The target is a crAss001_48 related protein from Limosilactobacillus, possibly just one domain of it: MPIHETLNKFITGIKSGKYQLVASEFSDSQGSLEFNFTVDVLSRADLLERLKKEYQDLTNWCDRLVDFVLTSEFGRLSPEERDVLFNQYDAMSVYQKILRKRIEMTRKRLNEE

The starting binder is a 121-residue nanobody: EVQLVESGGGLVQAGGSLRLSCAASGRTFGIIVVGWFRQAPGKERTFVARIDFENGKLYYADSVKGRFTISRDNAKNTVYLQMNSLKPEDTAIYYCAALQRIGIGKHAVYWGQGTQVTVSS

Computed backbone of the complex, before any changes:
Amino acid sequence: MPIHETLNKFITGIKSGKYQLVASEFSDSQGSLEFNFTVDVLSRADLLERLKKEYQDLTNWCDRLVDFVLTSEFGRLSPEERDVLFNQYDAMSVYQKILRKRIEMTRKRLNEE
Amino acid sequence: EVQLVESGGGLVQAGGSLRLSCAASGRTFGIIVVGWFRQAPGKERTFVARIDFENGKLYYADSVKGRFTISRDNAKNTVYLQMNSLKPEDTAIYYCAALQRIGIGKHAVYWGQGTQVTVSS
């Protein structure tokens, strides 16, 4: 692979998040310059497992919030405090639906390999 | 705006069964969760079971798993609690509650007036 194409692929991977830079070094040795970059390559399967975990954790938090909303303690909060928690629940529910969609899309792309 | 009415309570011997109903009336559009709670004399109200209408998930307190079943009849706007293998410690007033989404960032919580369940040994 030509060096120009290798550099473009590396930069594109960093910009897209496919490569995560974890180390870099520079050295000068015997009239040549050496740059060393260490990157993690994020696989689509790794992304899927991260999304599933995030979805499960968020689901647990949504469940805990519903449990609290249905308590006497919640009923003793001020109207403003109750409204904030309801807004929080709505935001978490939207996020949960988006995560479910991202899981489906990622799973579908894996199956198309 | 929503009224919840519990029914089906009563006196039953240990090992027996009862089916509670929570009927919703009024402006019921947007109800997303219905749950059952119970309160024994001198104690705080505790969670029993709930159903999430958006995904159909069912949740149970550990003390009732395997004995109680929550279900929904969409056509009648009614949620049921089937209680089997009843024990004296299940004796309580049973309440249903509903969480309703009524707008962006706006919800309401409703409680029924309760139905007495008494389990004799």

The site is mostly helical. The target offers nonpolar and aromatic surface at Val66, Val69, Leu70, Phe86 and Tyr89, acids at Asp63, Asp67 and Asp90, and positive charge at Lys97 and Arg100. Numbering runs sequentially along each chain, with no antibody scheme.

All structures and outcomes here are computed, not measured. Each round tests one or more swaps in the binder against the baseline, the best design so far.

Problem: Binder Val109, in CDR3, grazes target Val69, Leu70 and Phe86. Give a verdict on V109Y: tighter, looser, or the same binding?

Solution: Looser, by prediction, so the baseline stays. The variant has no reliable pose. A tyrosine may be too bulky or too polar for this nonpolar patch.

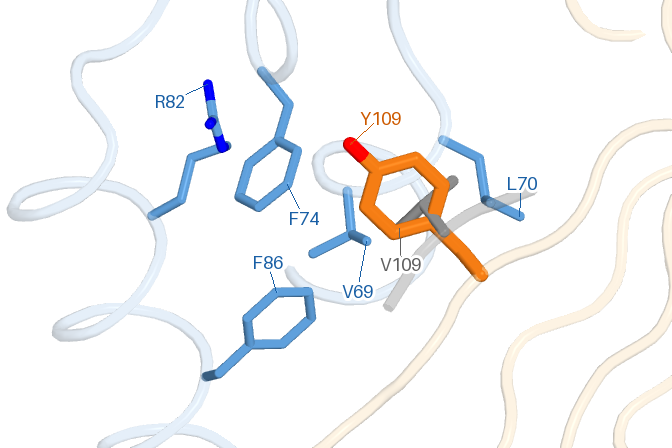
V109Y near target Val69, Leu70 and Phe86, with the old side chain gray, the new one orange and target residues blue. Each close-up shows one of several predicted models, with close polar atoms joined by dashes; the text counts only contacts that most of the models share.

Problem: In CDR2, Arg50 forms salt bridges with target Asp63 and Asp67, hydrogen-bonds to the Asp63 backbone and rests on Val66. If the baseline acquires R50K, which way does binding move?

Solution: Downward, the prediction says, and the swap is dropped. No convincing pose emerges. Lysine keeps the charge but has fewer hydrogen-bond donors, which may matter in this particular background.

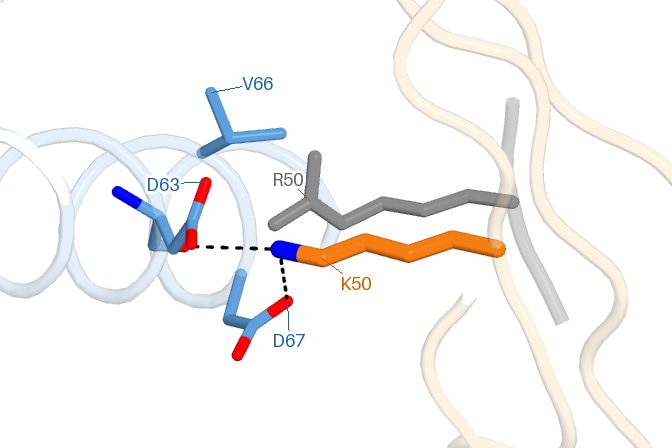
R50K with target Asp63, Val66 and Asp67.

Problem: Ile32, in CDR1, lies against target Tyr89. Would the I32V variant outcompete the baseline?

Solution: Plausibly not; they are modelled as evenly matched, and isoleucine stays. The shorter valine only brushes Tyr89, suggesting that close packing here adds little.

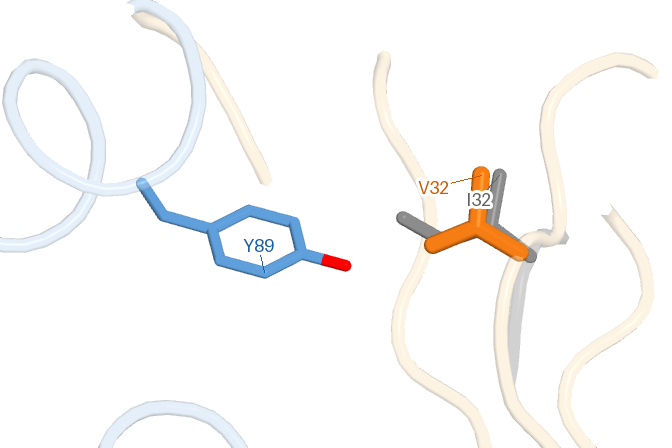
I32V beside target Tyr89.

Problem: Tyr59, in CDR2, packs against target Asp63 and hydrogen-bonds to it. Is Y59H likely to strengthen binding?

Solution: No, it is predicted to be neutral, and tyrosine stays. Histidine keeps the packing without the hydrogen bond, so that bond seems dispensable.

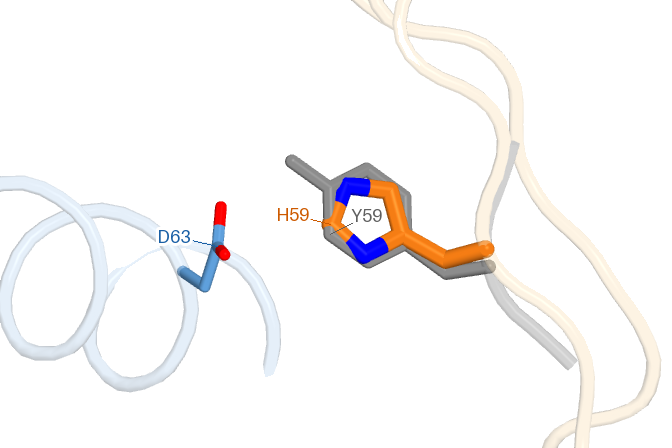
Y59H beside target Asp63.

Problem: Arg50 bridges target Asp63 and Asp67, Glu54 in CDR2 grazes target Lys97, and Arg101 in CDR3 pairs with target Asp90. How would R50N, E54Y and R101Y together change the interaction?

Solution: They are predicted to weaken it, and none is kept. The pose is uncertain. Removing three charges, two of them in salt bridges, is a plausible cause, but no single swap can be blamed.

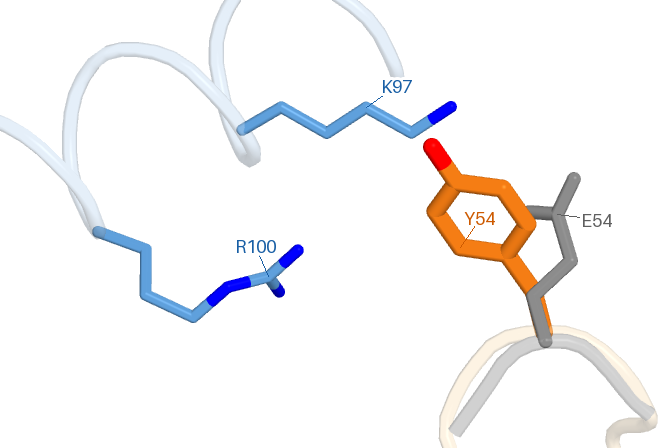
E54Y near target Lys97 and Arg100, with the variant laid onto the earlier design's pose.

Problem: Arg50 still engages target Asp63, Val66 and Asp67. In CDR3, the Gly105 backbone and His107 both hydrogen-bond to target Asp90, and His107 also leans on target Phe86. What is your verdict on R50K, G105R and H107Y together?

Solution: Tighter, by prediction, and this trio becomes the baseline. Lys50 keeps the bridge to Asp67 and the bond to the Asp63 backbone. Arg105 lies against target Asn87 and Asp90. Tyr107 packs against target Phe86, Tyr89 and Asp90 and retains the Asp90 hydrogen bond. Since R50K alone fares worse, the gain probably involves the CDR3 swaps, though neither is isolated here.

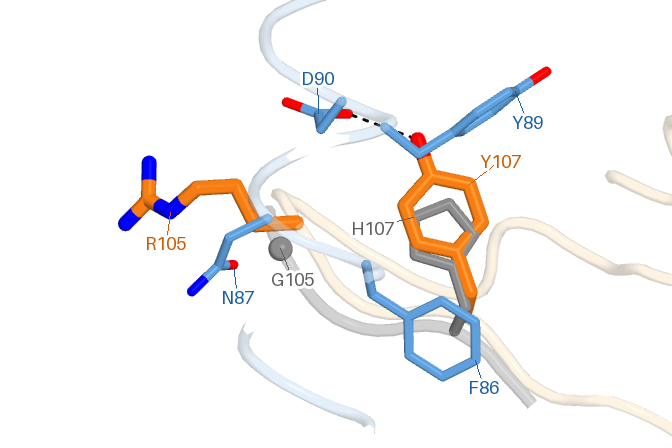
H107Y and G105R with target Phe86, Asn87, Tyr89 and Asp90.

Problem: Tyr59 bonds to target Asp63, Arg105 rests on target Asn87 and Asp90, and Tyr107 spans target Phe86, Tyr89 and Asp90. Suppose the baseline acquires Y59L, R105Y and Y107I. Where does binding go?

Solution: Sharply downward in the prediction, so all three are discarded. No dependable pose is found. Losing the ring and hydroxyl at 107 could explain it, but this round cannot separate the swaps.

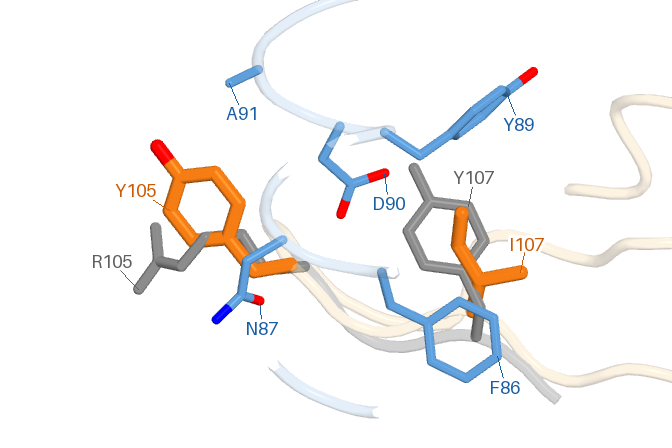
Y107I and R105Y with target Phe86, Asn87, Tyr89 and Asp90.

Problem: Leu99, in CDR3, packs against target Val66 in the current baseline. Would L99W outcompete it for the target?

Solution: No, it is expected to lose badly, and leucine stays. The complex cannot be placed with confidence. Tryptophan is also hydrophobic, but its double ring probably crowds the space.

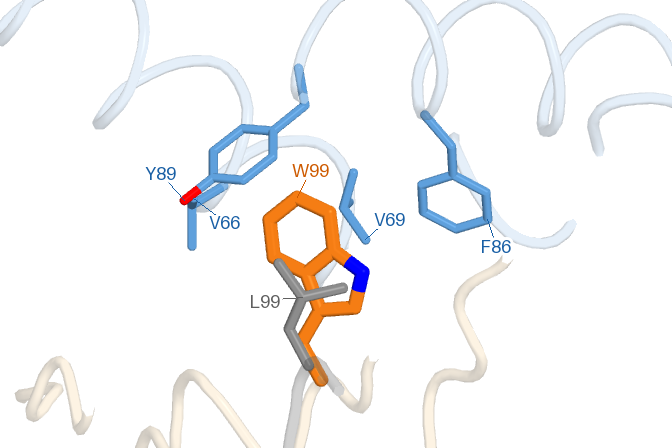
L99W among target Val66, Val69, Phe86 and Tyr89.

Problem: Ile32 contacts target Tyr89, Lys50 holds target Asp67 and the Asp63 backbone, and Leu99 contacts target Val66. Are I32Y, K50R and L99V together likely to strengthen binding?

Solution: No, they are predicted to weaken it greatly, and the baseline stands. There is no trustworthy pose. Arginine works at 50 in the starting design, so suspicion leans toward the size changes at 32 and 99, without proof.

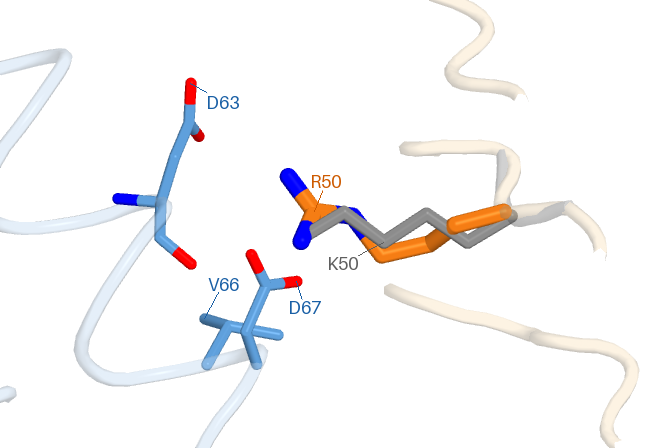
K50R near target Asp63, Val66 and Asp67, with the variant laid onto the earlier design's pose.

Problem: Tyr107 covers target Phe86 and Tyr89 and hydrogen-bonds to target Asp90. How would Y107I alone change the interaction?

Solution: It would weaken it severely, by prediction, and is set aside. Again no pose is convincing. Isoleucine has neither a flat ring nor a hydrogen-bonding side chain, so hydrophobicity alone appears insufficient. This swap could account for the earlier triple's drop by itself.

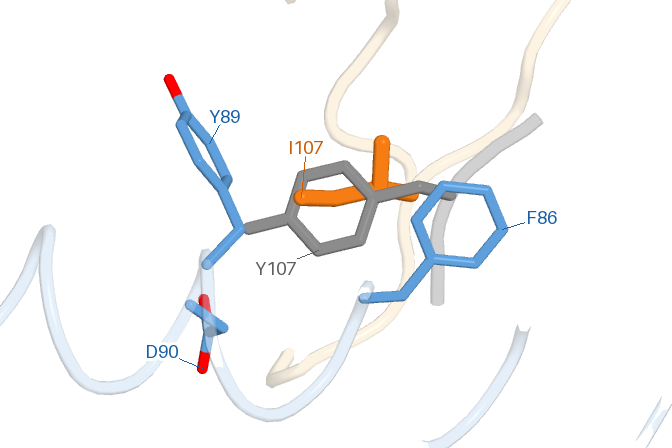
Y107I with target Phe86, Tyr89 and Asp90.

Problem: Arg101 no longer pairs with target Asp90 and now sits near the like-charged target Lys97. Give a verdict on R101N: tighter, looser, or the same?

Solution: The same, as computed, so arginine remains. Asparagine just brushes Asp90. Removing the possible repulsion brings no clear benefit, suggesting that this position now matters little.

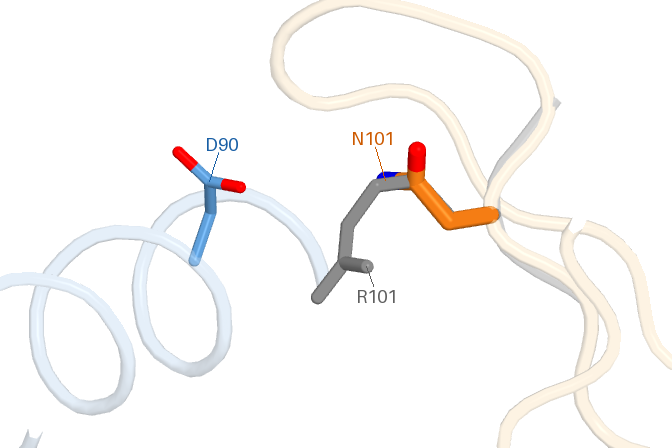
R101N near target Asp90.

Problem: Tyr107 packs on target Phe86 and Tyr89 while bonding to target Asp90. If the baseline takes on Y107N, which way does binding move?

Solution: Steeply downward, the prediction says, and tyrosine stays. The pose is unresolved. Asparagine can donate a hydrogen bond but lacks reach and aromatic surface. Taken with Y107I, this suggests that the spot favors a ring with a polar group.

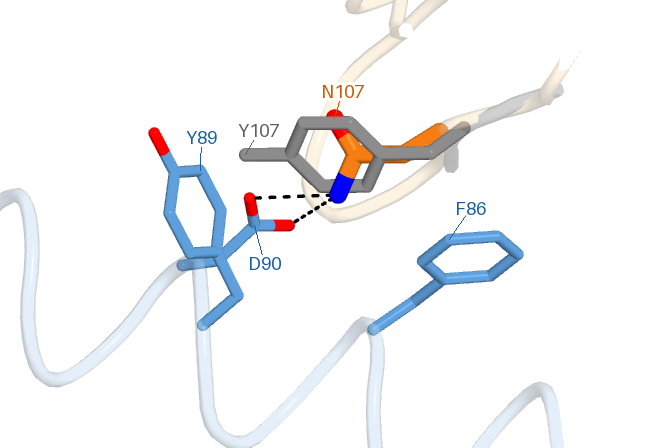
Y107N with target Phe86, Tyr89 and Asp90.

Problem: Lys50 forms a salt bridge with target Asp67 and bonds to the backbone of target Asp63. Would the K50Y variant outcompete the baseline?

Solution: No, it is predicted to lose by a wide margin and is dropped. No credible pose appears. A bulky neutral ring probably cannot replace a positive charge facing two acids.

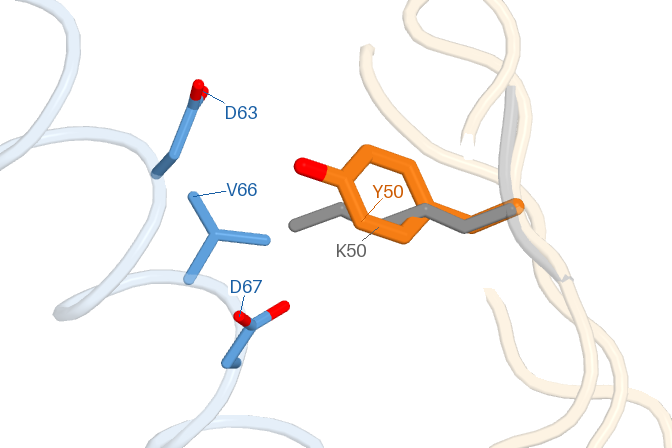
K50Y with target Asp63, Val66 and Asp67.

Problem: Ala98, at the base of CDR3, makes only glancing contact with target Leu70. Is A98S likely to strengthen binding?

Solution: Yes, by prediction, and it joins the baseline. Serine touches Leu70 just as lightly, so its own contacts do not explain the gain. Elsewhere, binder Leu99 and Val109 settle against target Val69, and Arg105 gains a salt bridge to target Asp90, while Lys50 loses its bond to the target Asp63 backbone. The hydroxyl may subtly reposition the loop.

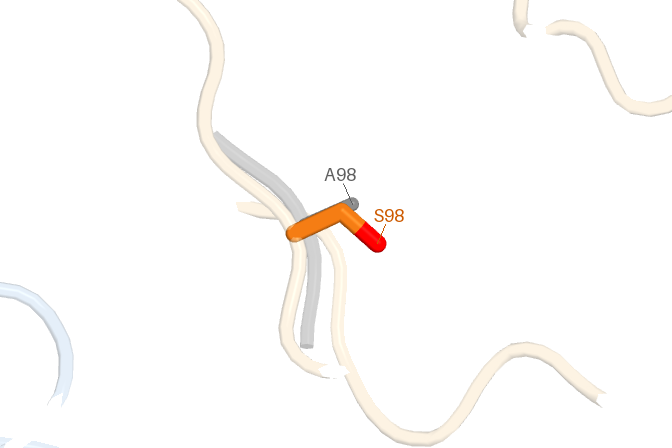
A98S, with no target residue close enough to be drawn.

Problem: Arg105 now packs against target Asp90 and forms a salt bridge with it. How would R105G change the interaction?

Solution: It is predicted to make little difference, and arginine is retained. Glycine hardly reaches Asp90, so the bridge seems to add little. This points indirectly to Tyr107 as the more useful of the CDR3 pair adopted earlier.

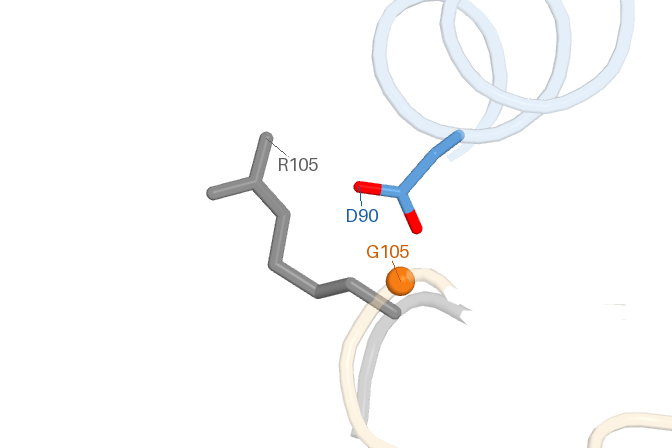
R105G beside target Asp90.

Problem: Asp52, in CDR2, has no lasting contact with the target. What is your verdict on D52Y?

Solution: Tighter, by prediction, making it the new baseline. Tyr52 hydrogen-bonds to target Asp63 and packs against target Val66. Salt bridges also form from Lys50 to Asp63 and from Glu54 to target Arg100. In exchange, binder Val33 loses its packing on Val66, and Leu99 and Val109 lose theirs on target Val69. The likely benefit is trading a negative charge near an acidic patch for a ring that both packs and bonds.

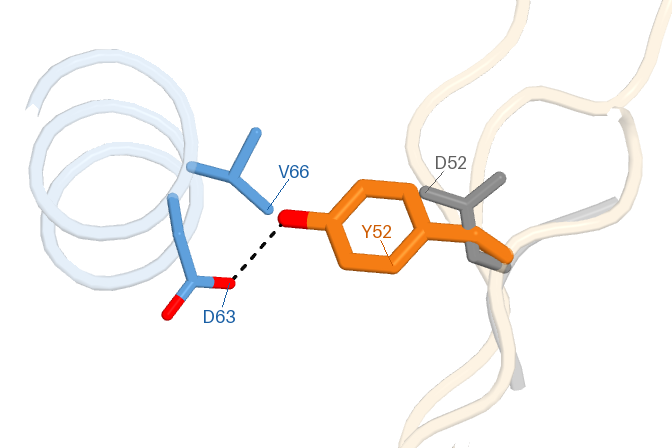
D52Y with target Asp63 and Val66.

Problem: With Tyr52 in place, Arg105 still packs on and bridges to target Asp90. If this baseline acquires R105G, where does binding go?

Solution: Probably nowhere; the prediction stays flat and the baseline is unchanged. Glycine only skims target Asn87 and Asp90. The arginine looks optional in this background too, perhaps because Tyr107 already engages Asp90.

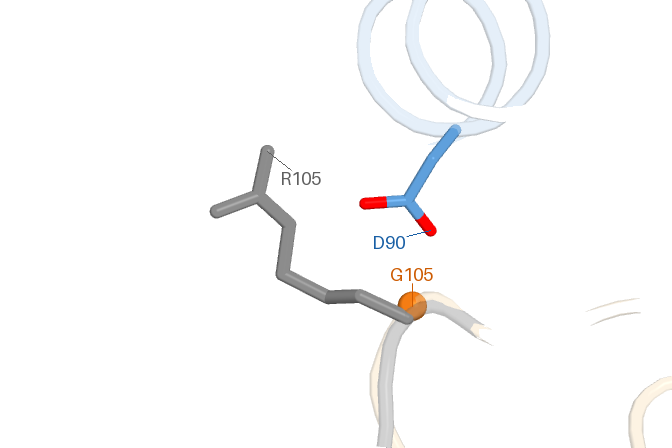
R105G near target Asp90 in the Tyr52 background.

The best design carries R50K, D52Y, A98S, G105R and H107Y. It has a confidently modelled interface and is predicted to bind far better than the start: EVQLVESGGGLVQAGGSLRLSCAASGRTFGIIVVGWFRQAPGKERTFVAKIYFENGKLYYADSVKGRFTISRDNAKNTVYLQMNSLKPEDTAIYYCASLQRIGIRKYAVYWGQGTQVTVSS

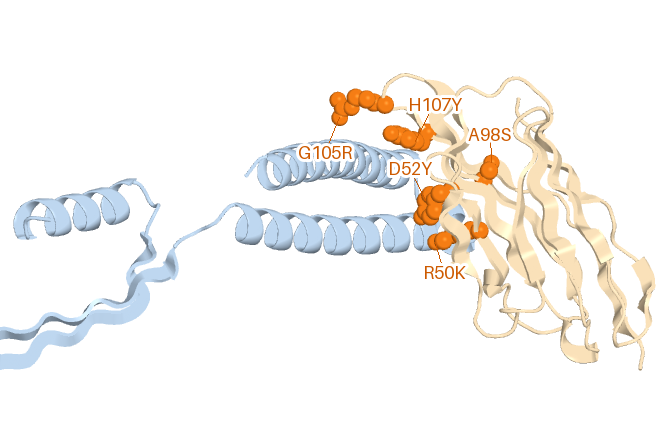
The final complex, with the target pale blue, the binder pale orange and the side chains that differ from the start as orange spheres.

The predictions favor two anchors. At target Asp63, Val66 and Asp67, they favor a positive side chain at binder position 50 and tyrosine rather than aspartate at 52. Lysine serves at 50 in the final design, though arginine does better in the starting one. At target Phe86, Tyr89 and Asp90, they favor tyrosine at 107, which packs and hydrogen-bonds at once.

Around these anchors, they favor moderate aliphatic side chains at binder Leu99 and Val109, and serine at 98, whose effect seems indirect. Framework Phe37 and Trp111 cover target Leu70, and binder Glu54 pairs with target Arg100, though none is tested alone. Binder positions 32, 59, 101 and 105 each tolerate the smaller residue tried singly. The swaps to avoid, by prediction, put large rings at 99 or 109, remove the charge at 50, or take the ring from 107.